A binder at this site must satisfy two kinds of chemistry at once. The target, a Tsi6 family immunity protein from Capnocytophaga, offers a mostly helical surface where leucine, isoleucine and tyrosine lie near charged side chains of both signs. Covering the hydrophobic groups releases water, but any charge buried with them needs a new partner. Every effect on binding and every structure described here is computed, and none is measured.

Target sequence: MYIPLERNLTRKYFRELLARAIELTEKEIEATPSLLIYKSILNQLYDINKRVVEEGRTFSNEEAHQRYTIGTIAIRYFDGYEGFEYADILTDISYGISKYSNIPES

Starting nanobody, 118 residues: QVQLVEYGGGSVQAGGYLRLSCVASGSTFSILIMGWYRQAPGKERELVASIDDDGRTNYADSVKGRFTISRDNAKNTVYLQMNSLKPEDTAVYYCAALVDKLPGQQYWGQGTQVTVSS

Co-folded model of the target and the binder:
Amino acid sequence: MYIPLERNLTRKYFRELLARAIELTEKEIEATPSLLIYKSILNQLYDINKRVVEEGRTFSNEEAHQRYTIGTIAIRYFDGYEGFEYADILTDISYGISKYSNIPES
Amino acid sequence: QVQLVEYGGGSVQAGGYLRLSCVASGSTFSILIMGWYRQAPGKERELVASIDDDGRTNYADSVKGRFTISRDNAKNTVYLQMNSLKPEDTAVYYCAALVDKLPGQQYWGQGTQVTVSS
Repeated sequence: MYIPLERNLTRKYFRELLARAIELTEKEIEATPSLLIYKSILNQLYDINKRVVEEGRTFSNEEAHQRYTIGTIAIRYFDGYEGFEYADILTDISYGISKYSNIPES
Repeated sequence: QVQLVEYGGGSVQAGGYLRLSCVASGSTFSILIMGWYRQAPGKERELVASIDDDGRTNYADSVKGRFTISRDNAKNTVYLQMNSLKPEDTAVYYCAALVDKLPGQQYWGQGTQVTVSS
């Protein structure tokens, strides 16, 4: 069962949400390959994994929002879907980028 | 409203090269990602290459090493350099762009024919 990142603000849970978002985005690309929006999201999720998780790069909140737009995309493109877990996960990842290096592992 | 126009299609022999361009025009806009799709007769439209606003690229496996996508933001133009062309590359090539602006829509060009003969 999905819980908001804010309720379990750990690096481990951030990585779990990131992996889940990648999986869900890959499914959407297979289902609707003509839509560039999911390709854009996937590119960003991979970049977050590389820069934030693997390389340990720290981002200020401002830097994160300039480089990554997945939170804005979630609100703009999926706002009409009440309780849509995918959109909630994208928003959580966007929130967690600037916090990752300063929160506990678990 | 955004309009996409493709240029550079044509006929070429196998082993040859072509360069496609796609010019975006219209209202003031920010382009989040642009891509090239292709559709051969009797086949589904497939993504060939994409490039986003941070320069991240993706390629279909069938074109890796032969095709290069690039972007000139000052001209709102995306390019597809197609080298070592094969008859299997014969298709109508479509430019697509996702504009990062409310309501945030994906636009398509009219398509340009690429024909590669043996």

Numbering is sequential along each chain, with no antibody scheme applied. In the starting model, binder I33 and L98 flank target L36. Binder Y37 and Q106 hydrogen bond to the target backbone around P33 to L36, while D54 and R56 in CDR2 form salt bridges with target R67 and D47, respectively. Every change is made in the binder, and each design is compared with the running best, initially this nanobody.

## Design 1

R56L is predicted to be strongly deleterious. The binder's arginine lies against target N43 and D47 and pairs with the D47 carboxylate, despite the like charge of target R67 nearby. With leucine, no reliable complex emerges. Loss of the salt bridge is a likely cause, and R56 stays.

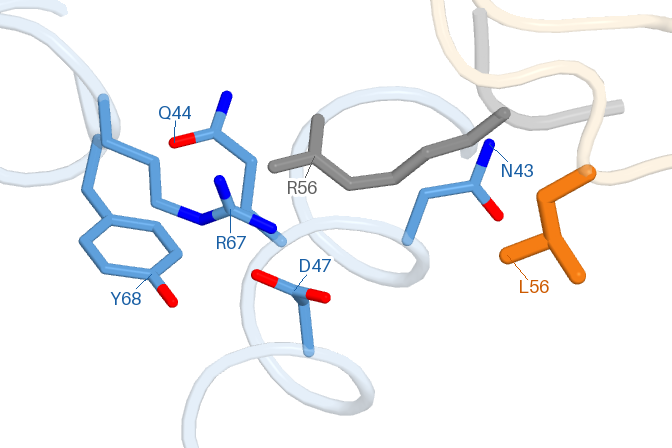
R56L near target N43, D47 and R67, with the old side chain gray, the new one orange and the target's residues blue. Each close-up shows one of several predicted models, with close polar atoms joined by dashes; a bond that most other predictions lack is treated as absent in the text.

## Design 2

I33L/G35P/R56Y is expected to hurt badly, and its placement is uncertain. In CDR1, I33 sits against target L36, K39 and S40, while G35 only grazes L36. Tyrosine at 56 again gives up the salt bridge, but proline could also distort the binder's backbone, so the blame cannot be assigned.

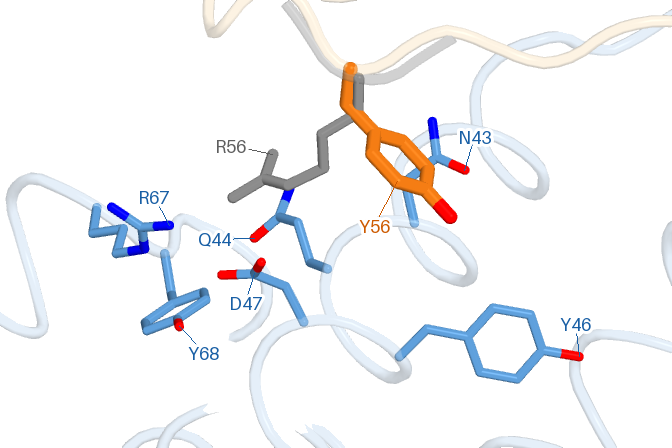
R56Y, laid onto the earlier design's pose, near target N43, D47 and R67.

## Design 3

I33L/Q105R/Q106G is computed to be highly unfavorable, with no dependable binding mode. In CDR3, Q105 only brushes target Y77, but Q106 hydrogen bonds to the backbone of target S34 and L36 and rests against L35 and L36. Glycine has no side chain to do this, though the other two changes may also contribute.

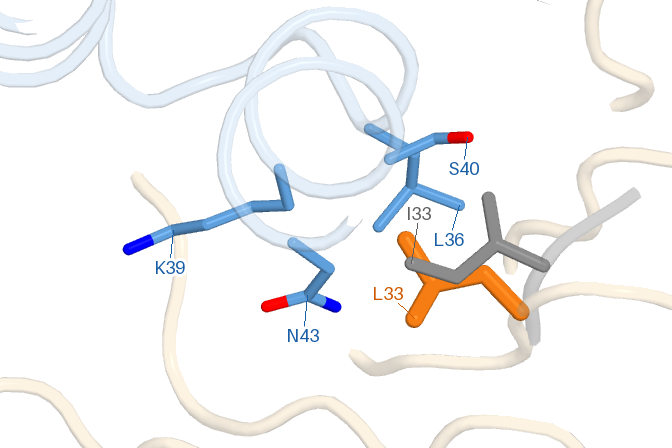
I33L beside target L36, K39 and S40.

## Design 4

S50D/G104D/Q106M is predicted to be very harmful, and the model cannot dock it convincingly. Binder S50 skims target L36 and K39, and G104 skims Y77. Two carboxylates thus arrive near hydrophobic groups, while methionine removes the hydrogen-bonding amide at 106. Any of these could be costly. The starting nanobody remains the running best.

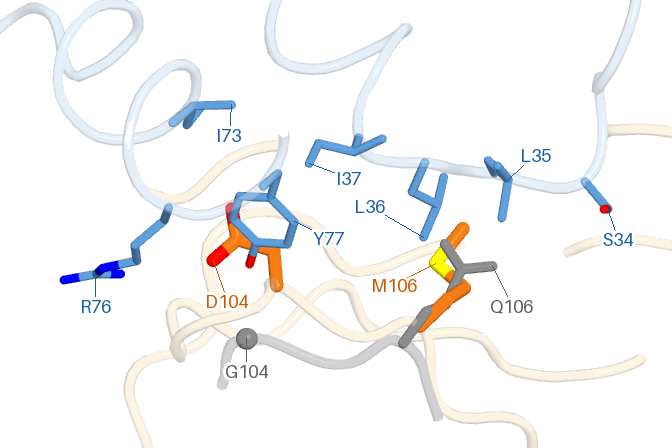
Q106M and G104D, laid onto the earlier design's pose, near target S34, L36 and Y77.

## Design 5

N58A is predicted to be neutral. The CDR2 asparagine touches target K39 and hydrogen bonds to N43, whereas alanine scarcely reaches either. Binder L98 also loses contact with target Y77. These interactions appear dispensable, perhaps because an exposed amide bonds to water about as well. Without a gain, N58 is kept.

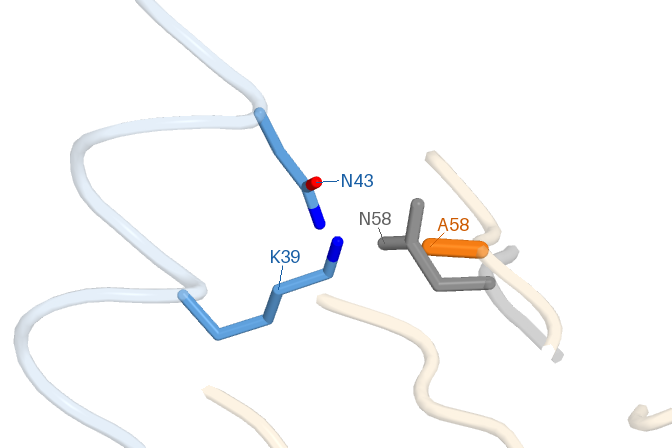
N58A beside target K39 and N43.

## Design 6

L98I is expected to hurt severely. This CDR3 leucine nestles against target L36, I37 and Y77, and its isomer yields no trustworthy pose. Moving the branch closer to the backbone preserves size and hydrophobicity, so shape probably matters here. The leucine stays.

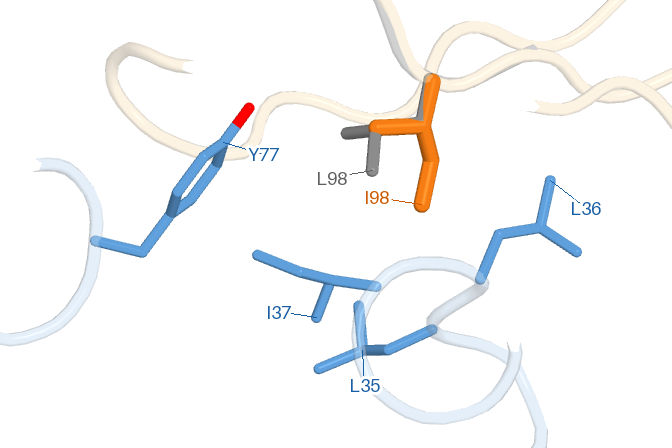
L98I, laid onto the earlier design's pose, near target L36, I37 and Y77.

## Design 7

D54Q/D100L/K101G is predicted to be beneficial and becomes the running best. Binder D54 pairs with target R67 but also lies near the negative D47. Glutamine still touches R67, with neither the salt bridge nor the repulsion. In CDR3, D100 and K101 only graze target R76. The new L100 meets T72, and G101 remains a marginal contact. Relieved repulsion and added packing are both plausible, but no single change can take the credit.

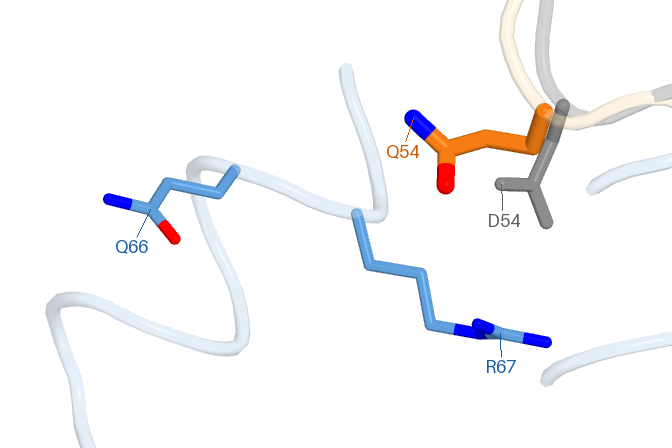
D54Q beside target Q66 and R67.

## Design 8

For L100H, the computed effect is sharply unfavorable. Leucine rests on target T72, while histidine finds no stable partner, and the hydrogen bond from binder N58 to target N43 disappears. The rigid, polar ring may suit the threonine's methyl group less well than an aliphatic chain does. L100 is retained.

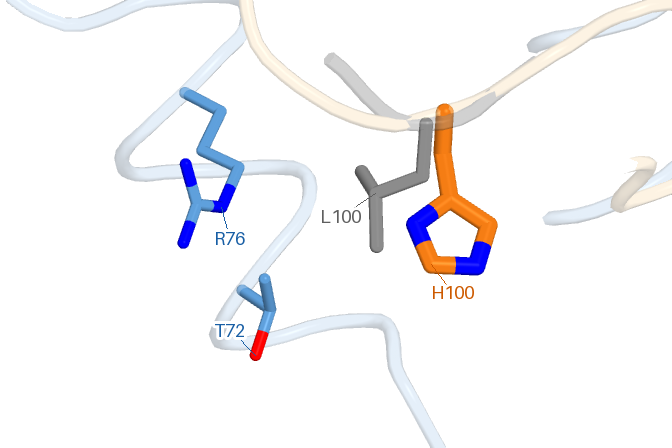
L100H near target T72 and R76.

## Design 9

L102E is expected to help and is carried forward. This CDR3 leucine hardly reaches target R76, and glutamate makes no persistent contact with the target. The contacts do not explain the gain, although a distant attraction to R76 is conceivable.

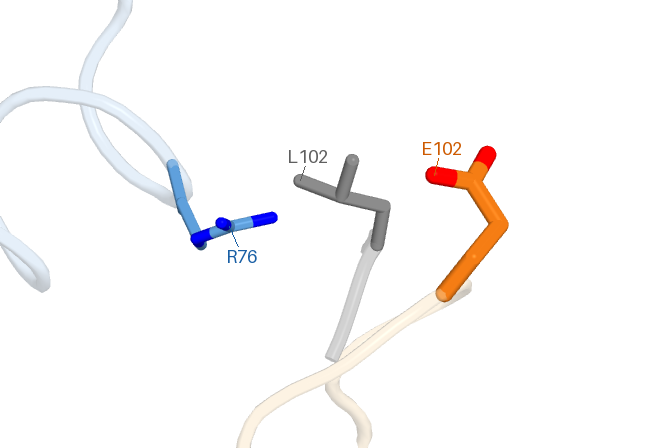
L102E near target R76.

## Design 10

G104I is predicted to be strongly beneficial, giving a new running best. Glycine leaves target Y77 almost untouched, whereas isoleucine covers both I73 and Y77. Burying this hydrophobic patch is the likely source of the gain.

The surrounding contacts shift too. Binder D52 gains a hydrogen bond to target N43, and the G101 backbone gains one to target R76. The V99 backbone loses its bond to target Y77, and L100 eases away from T72.

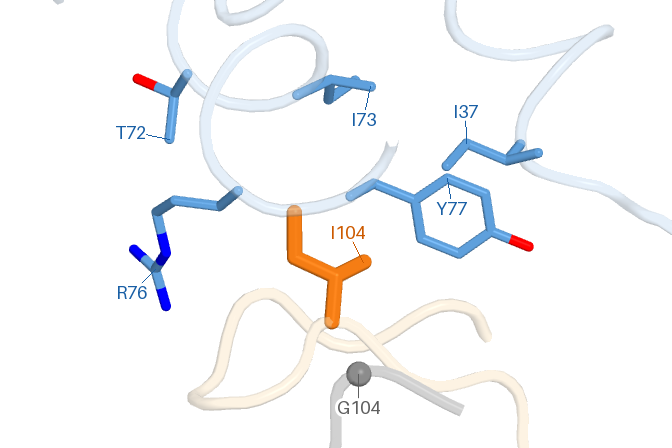
G104I beside target I73, R76 and Y77.

## Design 11

L32F/I33F/E102L is computed to be very unfavorable, leaving no credible complex. In the running best, binder L32 now lies against target T69 and I73, and I33 still meets L36, K39 and S40. Two aromatic rings may crowd these CDR1 positions, but the design also undoes L102E, so the causes are mixed. All three changes are dropped.

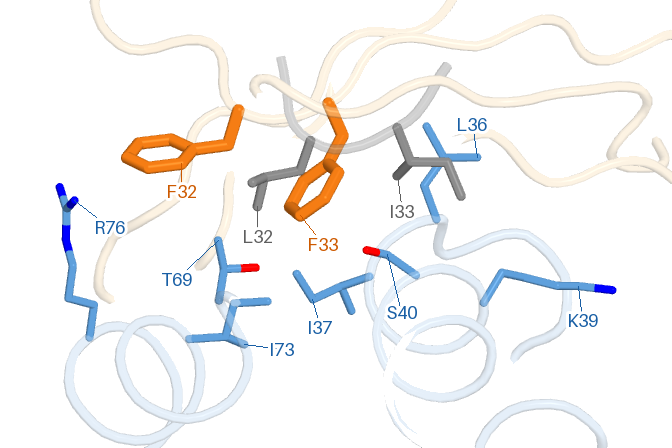
I33F and L32F near target L36, K39, S40, T69 and I73.

## Design 12

G101S is predicted to be harmless, though no improvement. Both residues hydrogen bond to target R76 through their backbone, which probably explains why a small side chain makes little difference. Glycine remains.

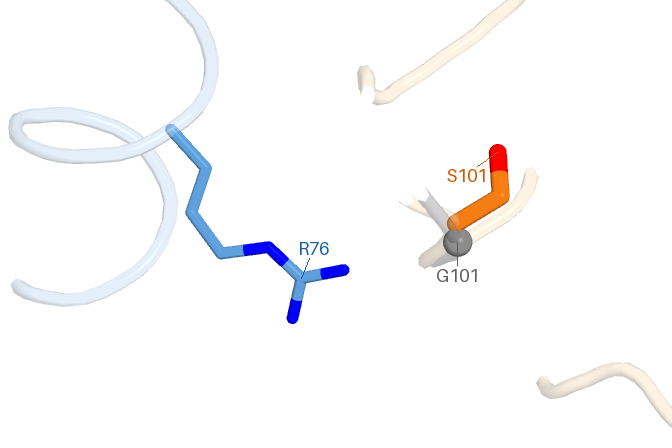
G101S beside target R76.

## Design 13

L32W is expected to hurt greatly. Leucine fits against target T69 and I73, but tryptophan keeps no lasting target contact, and binder D52 loses its bond to target N43. The indole seems too bulky for this spot, so L32 stays.

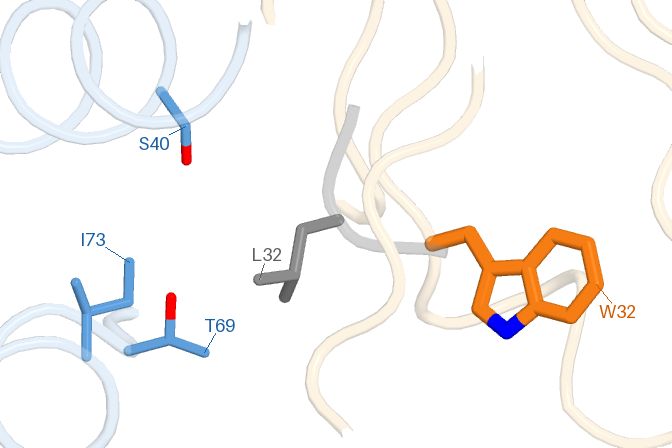
L32W near target S40, T69 and I73.

## Design 14

With L98R, the predicted effect is strongly deleterious and the pose unresolved. Leucine sits against target L36 and I37, which offer no partner for a charge. Taken with L98I, this suggests that the position needs leucine's shape as well as its hydrophobicity, and L98 is kept.

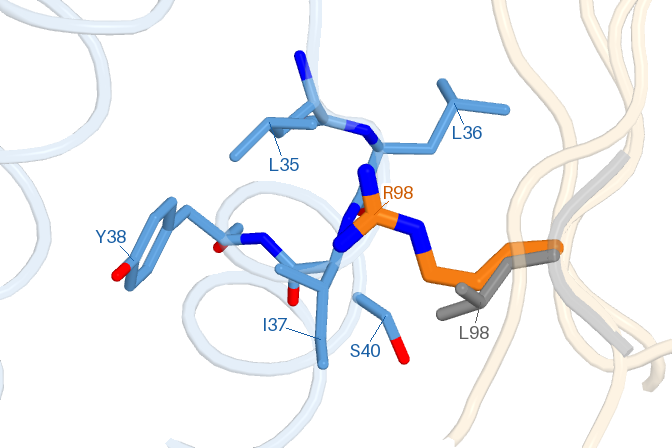
L98R, laid onto the earlier design's pose, near target L36 and I37.

## Design 15

L100M is predicted to be neutral. By now the leucine only skims target T72 and R76. Methionine settles onto T72, and binder N58 gains contact with target K39, yet neither brings a computed advantage. Either flexible, nonpolar chain seems acceptable, and leucine stays.

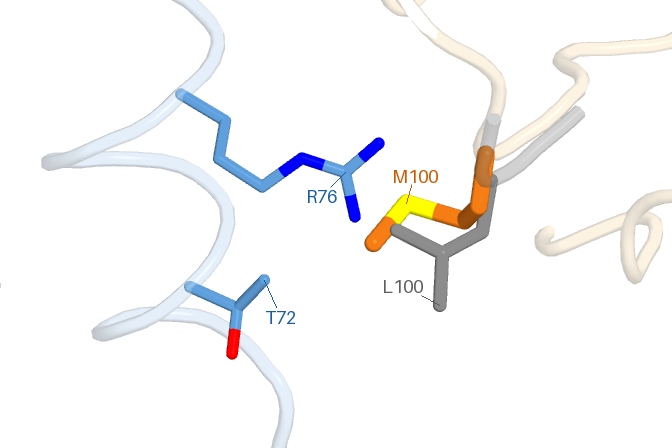
L100M near target T72 and R76.

## Design 16

I33E is predicted to be highly harmful. Glutamate still touches target L36 and S40 but loses K39, despite their opposite charges. Binder Y37 loses its hydrogen bond to the backbone of target P33, and D52 its bond to N43. New contacts, from binder Q54 to the target Q66 backbone and from L100 to target R76, do not compensate. Desolvating a carboxylate beside L36 is probably expensive, and I33 is retained.

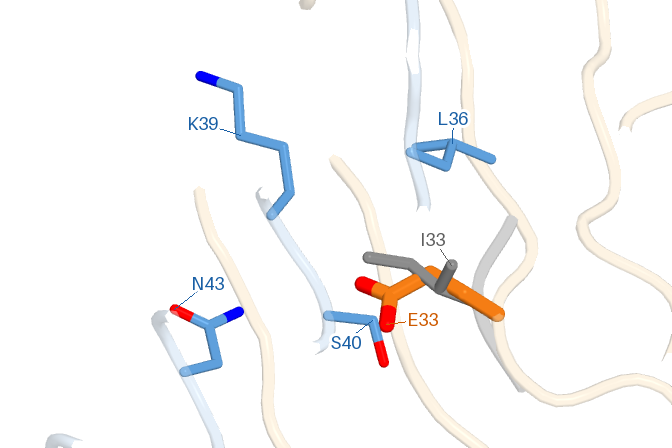
I33E beside target L36, K39 and S40.

## Design 17

Q54D/N58D/I104G is computed to be strongly unfavorable. Binder D54 restores the salt bridge with target R67, and D58 trades a hydrogen bond to N43 for a salt bridge with K39. Glycine at 104, however, uncovers target I73 and Y77, and the bonds from binder D52 to N43 and from G101 to R76 vanish. This mirrors design 10 and points to the lost isoleucine, although the aspartates may share the blame.

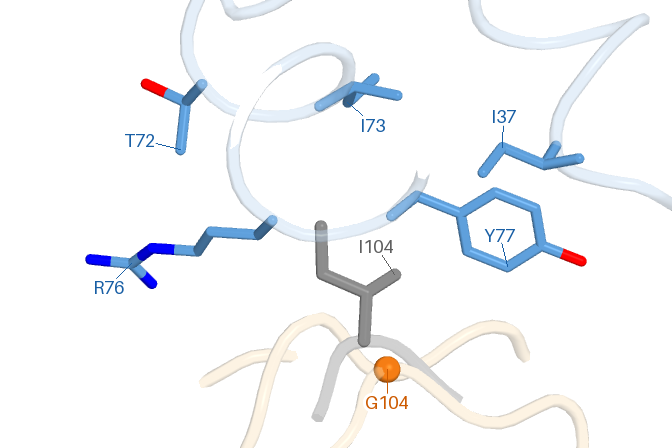
I104G near target I73, R76 and Y77.

## What the target asks of a binder

The overall best is design 10, carrying D54Q/D100L/K101G/L102E/G104I. It is predicted to be far more favorable than the start, and its interface is modelled with confidence.

Final sequence: QVQLVEYGGGSVQAGGYLRLSCVASGSTFSILIMGWYRQAPGKERELVASIDDQGRTNYADSVKGRFTISRDNAKNTVYLQMNSLKPEDTAVYYCAALVLGEPIQQYWGQGTQVTVSS

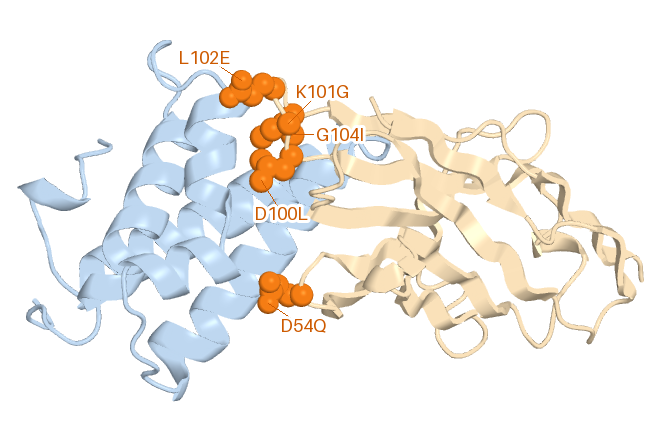
The final complex, with the target pale blue, the binder pale orange and the side chains that differ from the start as orange spheres.

The predictions favor closely fitted aliphatic side chains at the center: binder I104 over target I73 and Y77, L98 against L36 and I37, I33 beside L36, and L32 against T69 and I73. Around them, they favor keeping R56 paired with target D47. Binder Q106 and Y37 bond to the target backbone near S34, although Q106 is only changed alongside other residues and Y37 is untested.

The edges allow more choice: leucine or methionine at 100, glycine or serine at 101, and asparagine or alanine at 58. Glutamate is preferred to leucine at 102, and glutamine at 54 is supported only in combination.

The predictions argue against charge at 33 or 98, isoleucine at 98, tryptophan at 32, histidine at 100 and uncharged replacements at 56. Above all, they favor keeping the target's hydrophobic patch covered, even when a design offers extra salt bridges in exchange.